Biochemist: Which surface does this minibinder cover on its target, archaeal prefoldin subunit beta?

The target: MVTEDIRQRLQMVVAELQSSAQQVASVSGQIKELEATLEHLSTQEEDRAVYRQSGPLLLEVSDRGKLSEDIEKTITTLKEHEQRLVVQEETLRTQYDQMVKQFEGS

The starting binder: MSSIMREQRRMIQESAEMIKILEDQLKKMEEEEDDDDDDDDDMVALVKEQLKNAESNLESAVRILEQLRAIFGDVFIKERA

Predicted starting complex, target first:
Amino acid sequence: MVTEDIRQRLQMVVAELQSSAQQVASVSGQIKELEATLEHLSTQEEDRAVYRQSGPLLLEVSDRGKLSEDIEKTITTLKEHEQRLVVQEETLRTQYDQMVKQFEGS
Amino acid sequence: MSSIMREQRRMIQESAEMIKILEDQLKKMEEEEDDDDDDDDDMVALVKEQLKNAESNLESAVRILEQLRAIFGDVFIKERA
């Protein structure tokens, strides 16, 4: 019977929906963390050194403006990714609802 | 900051696992059904779309990881040796 195949696909779609929701939340949290980092960087006094960690080394950042630009670019990339994930989740939800109607109507 | 990098690596792994699952599912569907049943074409198209989404998500996650590594350094490369 085809009913077991539909049930298996429905279970898979539920797992995909749960994973998508977790990824959206993770990306949103990463955006907020980077935005906070950018704010902290902008409020640092100019005579204070800023460091980044590279393995066991703590390396001074020579160009704080470039660091800020790179963080801003990363935030932009994350926001674009978040929007794609939201659209993918909406599409997957619609497909799930259609599959449930087919399952119940048969 | 290291939590962001860990989360991106987790997202990369999840996307790669989803690609594997969807590729296996698509292969089974194509081996079991030929051109005899039109309903299989709709399900194959659905799985193909989800595979395309998973591949796009992997590309985005890798790009984000590379941007984070450029900003903050990345011990990940050194530990793979």

Structural biologist: It covers a long, mostly helical face, largely using its own first and second helices. All structures and effects here are computed, with each outcome resting on how a prediction model rates the interface.

Biochemist: The first trial changes the binder's N to H at position 53 and Q to N at position 67. N53 rests on target Q88, while Q67 meets T74 and hydrogen-bonds to T77. What happens?

Structural biologist: The pair is predicted to be harmful. H53 keeps Q88, but N67 only grazes the threonines, probably because it is shorter.

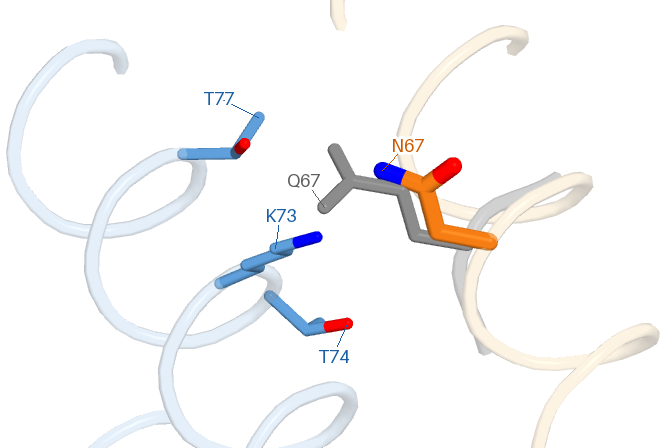
Q to N at position 67 near target K73, T74 and T77, with the old side chain gray, the new orange and the target blue. These views use one predicted model apiece and draw its polar contacts as dashes; some don't hold up in repeat predictions, and the text doesn't count them.

Biochemist: What about I to T at position 4 and E to R at position 14? I4 lies against target Q30, E33 and L34; E14 brushes S19 and Q23.

Structural biologist: The calculation disfavors them. T4 trades that packing for a hydrogen bond to E33, and R14 finds no lasting partner. Either could be responsible.

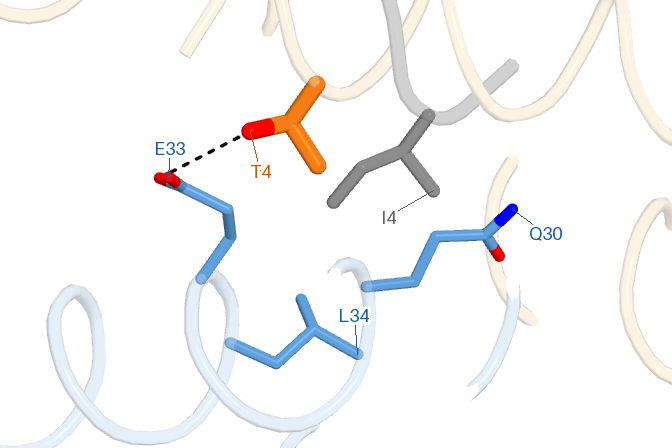
I to T at position 4, near target Q30, E33 and L34.

Biochemist: Next come E to P at position 14 and L to N at position 68, where leucine touches target L34 and T74.

Structural biologist: Binding is predicted to be worse. N68 hydrogen-bonds to T74 but gives up the nonpolar L34. P14 still skims the same residues, though proline may strain the first helix.

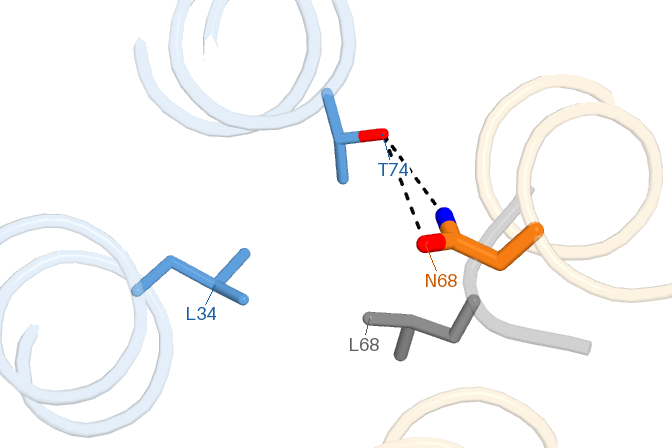
L to N at position 68, near target L34 and T74.

Biochemist: And Q to L at position 8 with R to Q at position 10? Q8 hydrogen-bonds to target Q30; R10 grazes Q22 and S26.

Structural biologist: They are predicted to be harmless. Q10 loses touch, while L8 still leans on Q30, so that hydrogen bond seems dispensable.

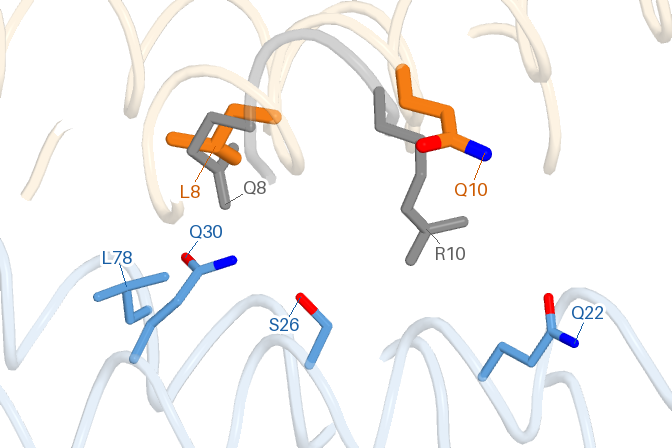
Q to L at position 8 and R to Q at position 10, near target Q22, S26, Q30 and L78.

Biochemist: Take N to L at position 57 and I to F at position 71. N57 touches target H81 and hydrogen-bonds to Q88; the isoleucine meets target D70 and I71.

Structural biologist: This variant is disfavored by the calculation. Both reach further, L57 to R84 and L85 and F71 to L67, but the Q88 hydrogen bond disappears. Extra packing may not repay it.

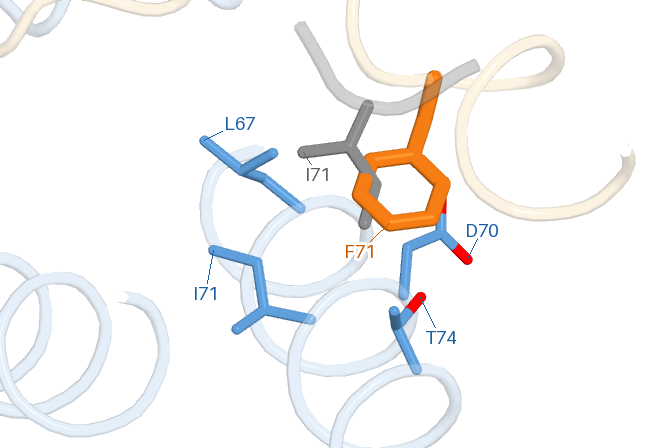
I to F at position 71, near target L67, D70, I71 and T74.

Biochemist: How about L to A at position 46 and E to F at position 49? L46 rests on target Q95; E49 has no regular partner.

Structural biologist: The calculation is indifferent. A46 merely brushes R9 and F49 settles on nothing, suggesting the leucine contributes little.

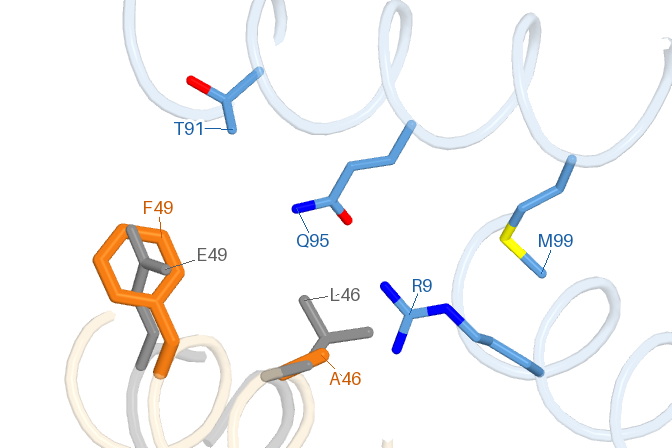
L to A at position 46 and E to F at position 49, near target R9, T91, Q95 and M99.

Biochemist: Now I to T at position 64, plus Q to F at position 67. I64 nestles against target T77, L78 and H81, beside Q67 and its bond to T77.

Structural biologist: Predicted binding is far worse, and the binder cannot be placed reliably. Shrinking a nonpolar anchor while removing a neighboring hydrogen bond plausibly undermines this patch.

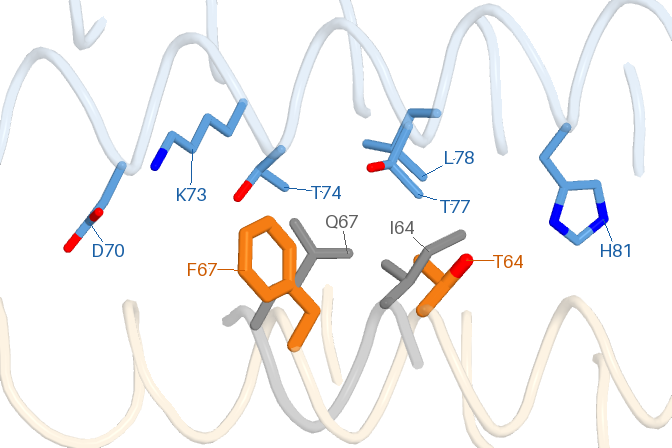
I to T at position 64 and Q to F at position 67, near target D70, K73, T74, T77, L78 and H81.

Biochemist: What of E to Q at position 7 and A to E at position 45? E7 hydrogen-bonds to target S26; A45 makes no consistent contact.

Structural biologist: They are predicted to be harmless. Q7 shifts to Q30 and E45 stays free, so the S26 bond looks optional.

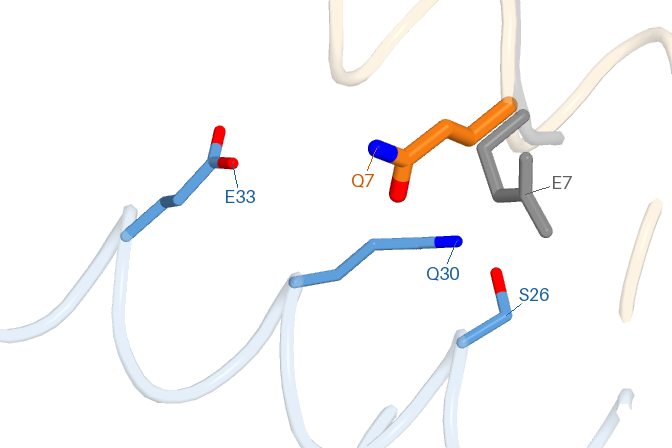
E to Q at position 7, near target S26, Q30 and E33.

Biochemist: Then I to L at position 21 and A to V at position 54? I21 touches target M12; A54 has no stable partner.

Structural biologist: The calculation strongly favors this pair, which becomes the current lead. L21 keeps M12 and V54 remains off the target, while binder Q50 gains a hydrogen bond to target E16 and M43 reaches I6. Subtle repacking of the helices could be the cause, but neither replacement is isolated.

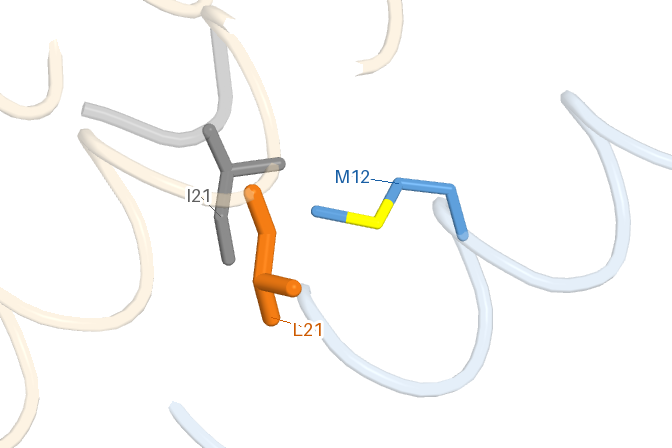
I to L at position 21, beside target M12.

Biochemist: On that lead, consider I to R at position 4 and L to R at position 68. I4 still meets target Q30, E33 and L34, and L68 meets T74.

Structural biologist: These are predicted to be very harmful, leaving no trustworthy arrangement. Long, charged side chains probably fit badly around the nonpolar L34.

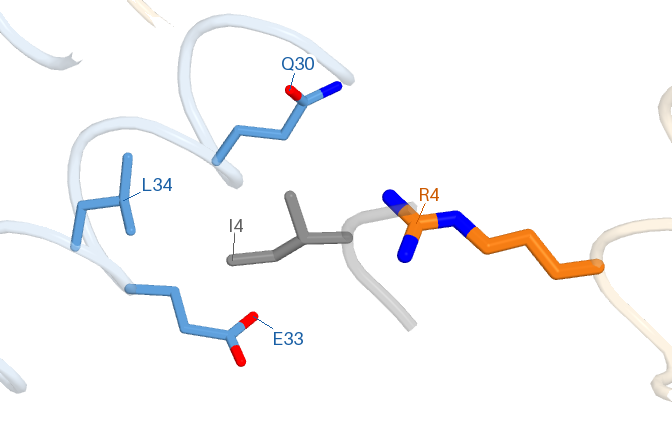
I to R at position 4, laid onto the earlier pose, near target Q30, E33 and L34.

Biochemist: And L to F at position 46 with I to S at position 77? L46 now only skims target R9 and Q95; I77, in the third helix, grazes T37 and V50.

Structural biologist: The prediction is essentially unchanged, so the current lead stays. F46 settles on Q95 and S77 loses contact. Binder D40 gains a salt bridge to target R9 while Q50 loses its E16 bond, perhaps an even trade.

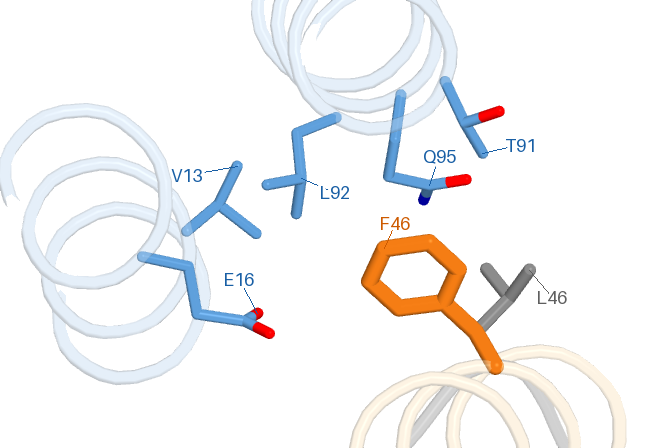
L to F at position 46, near target V13, E16, T91, L92 and Q95.

Biochemist: What follows from N to M at position 57 and I to Q at position 64? Both originals touch target H81, with N57 also holding Q88 and I64 meeting T77 and L78.

Structural biologist: The calculation heavily disfavors them and finds no dependable placement. Swapping polar and nonpolar character at both sites likely mismatches the surface.

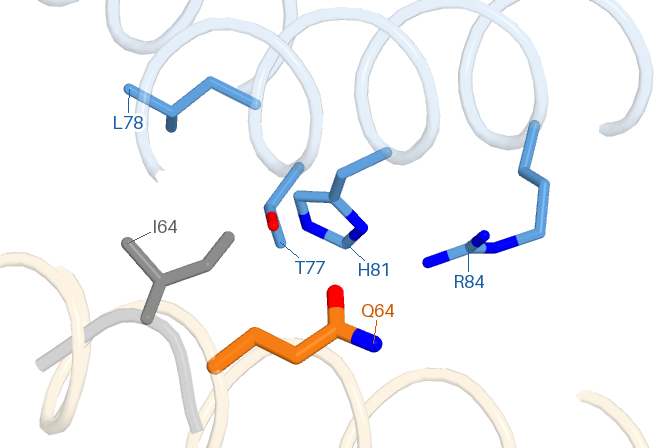
I to Q at position 64, laid onto the earlier pose, near target T77, L78, H81 and R84.

Biochemist: Suppose R to E at position 10, which brushes target Q22 and S26, joins N to F at position 57, the partner of H81 and Q88.

Structural biologist: That variant is predicted to bind much worse. E10 has no partner, and F57 meets Q23, H81 and L85. A ring cannot supply the Q88 hydrogen bond, which may matter.

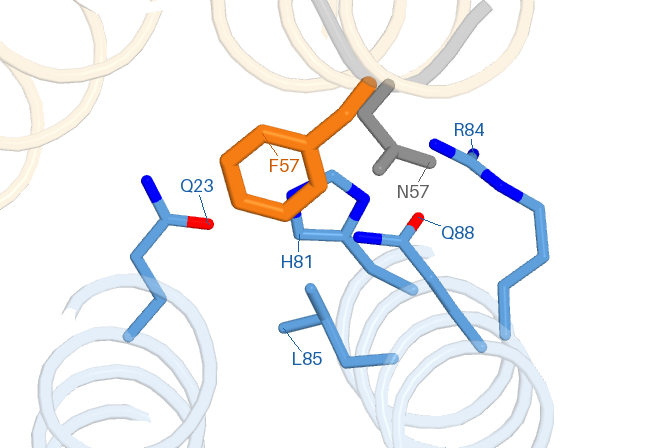
N to F at position 57, near target Q23, H81, R84, L85 and Q88.

Biochemist: How do V to L at position 47 and K to R at position 78 fare? V47 rests on target R9; K78 grazes Y51.

Structural biologist: Though conservative, they are strongly disfavored by the calculation. L47 leaves R9 and just brushes M12, and R78 holds nothing. These contacts hardly explain so large an effect.

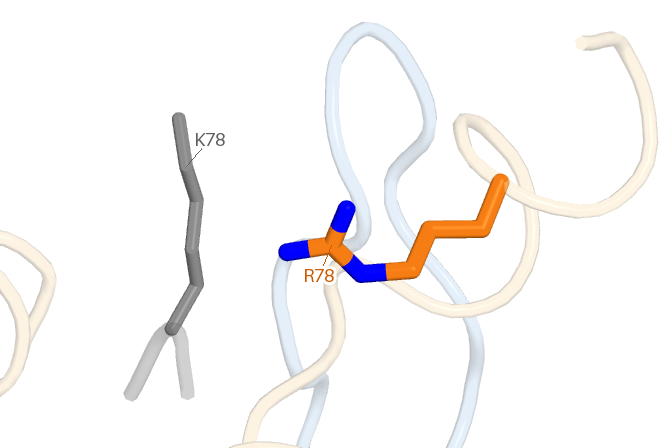
K to R at position 78, with the old binder laid onto the new pose and no target residue close enough to draw.

Biochemist: What about I to A at position 4 with L to F at position 46? I4 touches target Q30, E33 and L34; L46 skims R9 and Q95.

Structural biologist: The combination is predicted to be helpful and becomes the current lead. A4 keeps only Q30, F46 lies against L92 and Q95, and the backbone of binder M1 hydrogen-bonds to target E33. A small nonpolar residue may let the first helix settle, although F46, neutral in its earlier pairing, could contribute.

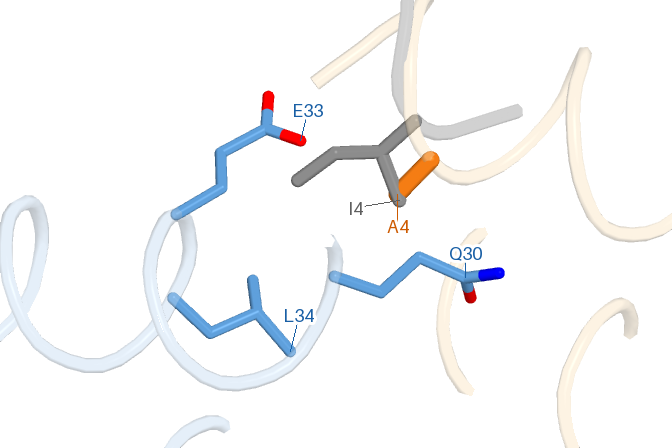
I to A at position 4, near target Q30, E33 and L34.

Biochemist: From there, take M to F at position 18 and S to D at position 60. M18 meets target A15 and E16; S60 touches H81 and hydrogen-bonds to R84.

Structural biologist: Much worse binding is predicted. F18 adds S19, and D60 forms a salt bridge with R84 and a hydrogen bond to H81. Yet the binder's first helix loses contacts with target M12, Q23 and E33, so local gains may displace it.

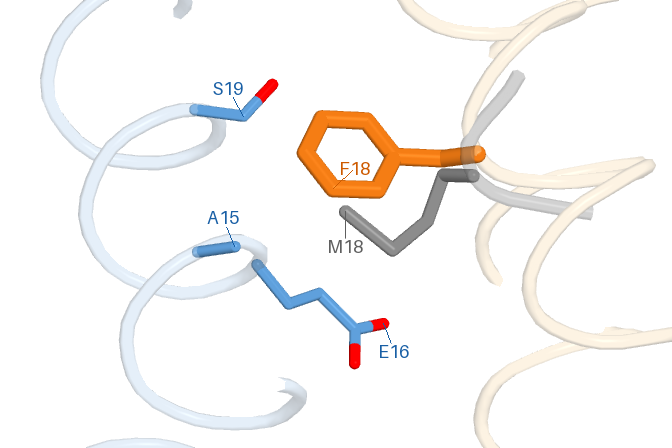
M to F at position 18, near target A15, E16 and S19.

Biochemist: Next are L to A at position 22, which touches target M12 and E16, and N to D at position 57, by H81 and Q88.

Structural biologist: They are predicted to be severely harmful, and the docking becomes uncertain. Alanine presumably leaves M12 less covered, while aspartate adds charge and lacks asparagine's hydrogen-bond donor.

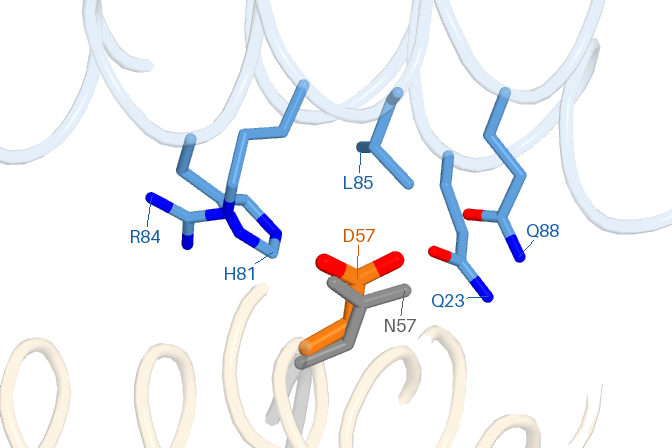
N to D at position 57, near target Q23, H81, R84, L85 and Q88.

Biochemist: And M to T at position 18 with F to H at position 76? M18 lies against target A15 and E16; F76 makes no lasting contact.

Structural biologist: The calculation strongly disfavors this too. H76 stays free, T18 only grazes E16, and binder L21 and L22 lose target M12. Methionine's flexible reach may fit better than either threonine or a ring.

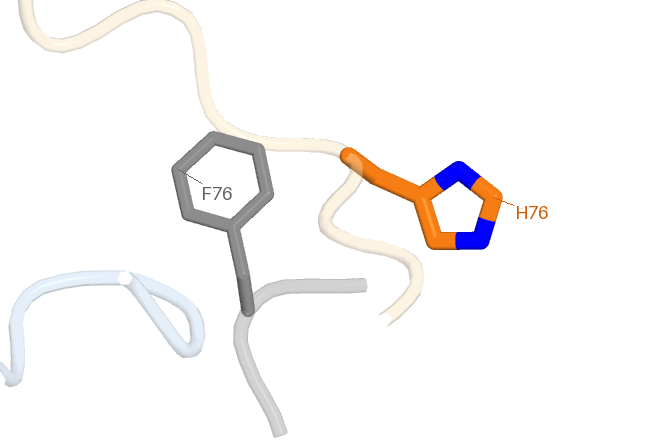
F to H at position 76, with the old binder laid onto the new pose and no target residue close enough to draw.

Biochemist: What about Q to N at position 50 and N to G at position 53? They rest on target E16 and Q88, respectively.

Structural biologist: Predicted binding is worse. N50 hydrogen-bonds to E16 and Q95, but G53 nearly loses Q88, and binder D40 loses its salt bridge to R9. Glycine may also loosen the helix.

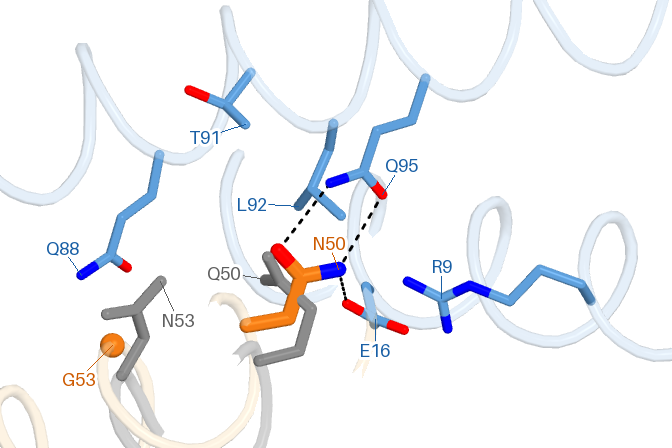
Q to N at position 50 and N to G at position 53, near target R9, E16, Q88, T91, L92 and Q95.

Biochemist: Which design comes out best overall?

Structural biologist: The one carrying A4, L21, F46 and V54, predicted to bind far better than the start, with a confidently modelled interface: MSSAMREQRRMIQESAEMIKLLEDQLKKMEEEEDDDDDDDDDMVAFVKEQLKNVESNLESAVRILEQLRAIFGDVFIKERA

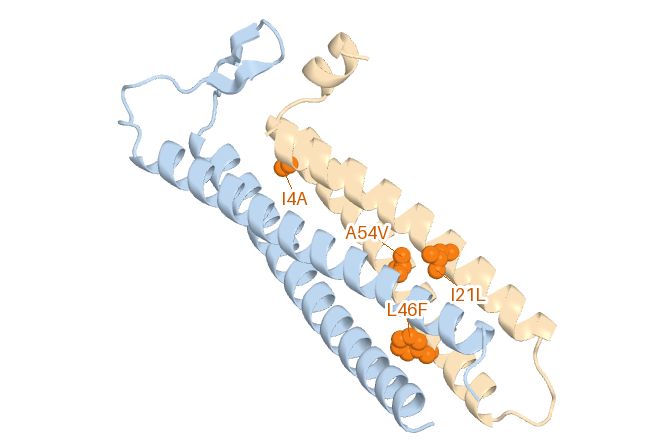
The final complex, with the target pale blue, the binder pale orange and side chains that differ from the start as orange spheres.

Biochemist: So what does this target want from a binder?

Structural biologist: Replacements came in pairs, so individual preferences are inferences. The predictions favor nonpolar side chains at binder 64, against target T77, L78 and H81, and at 68, against L34 and T74. Around target M12 to E16, they favor binder M18, L21, L22 and V47. Among polar binder residues, they favor N57 for target Q88, S60 for R84 and Q67 for the threonines. Alanine at 4, phenylalanine at 46 and valine at 54 suit the best design, while 7, 8, 45 and 49 seem tolerant.

They disfavor polar or charged residues at 64 and 68, every replacement tried at 57, and proline or glycine within the binding helices. Added contacts or a new salt bridge do not by themselves earn a better prediction.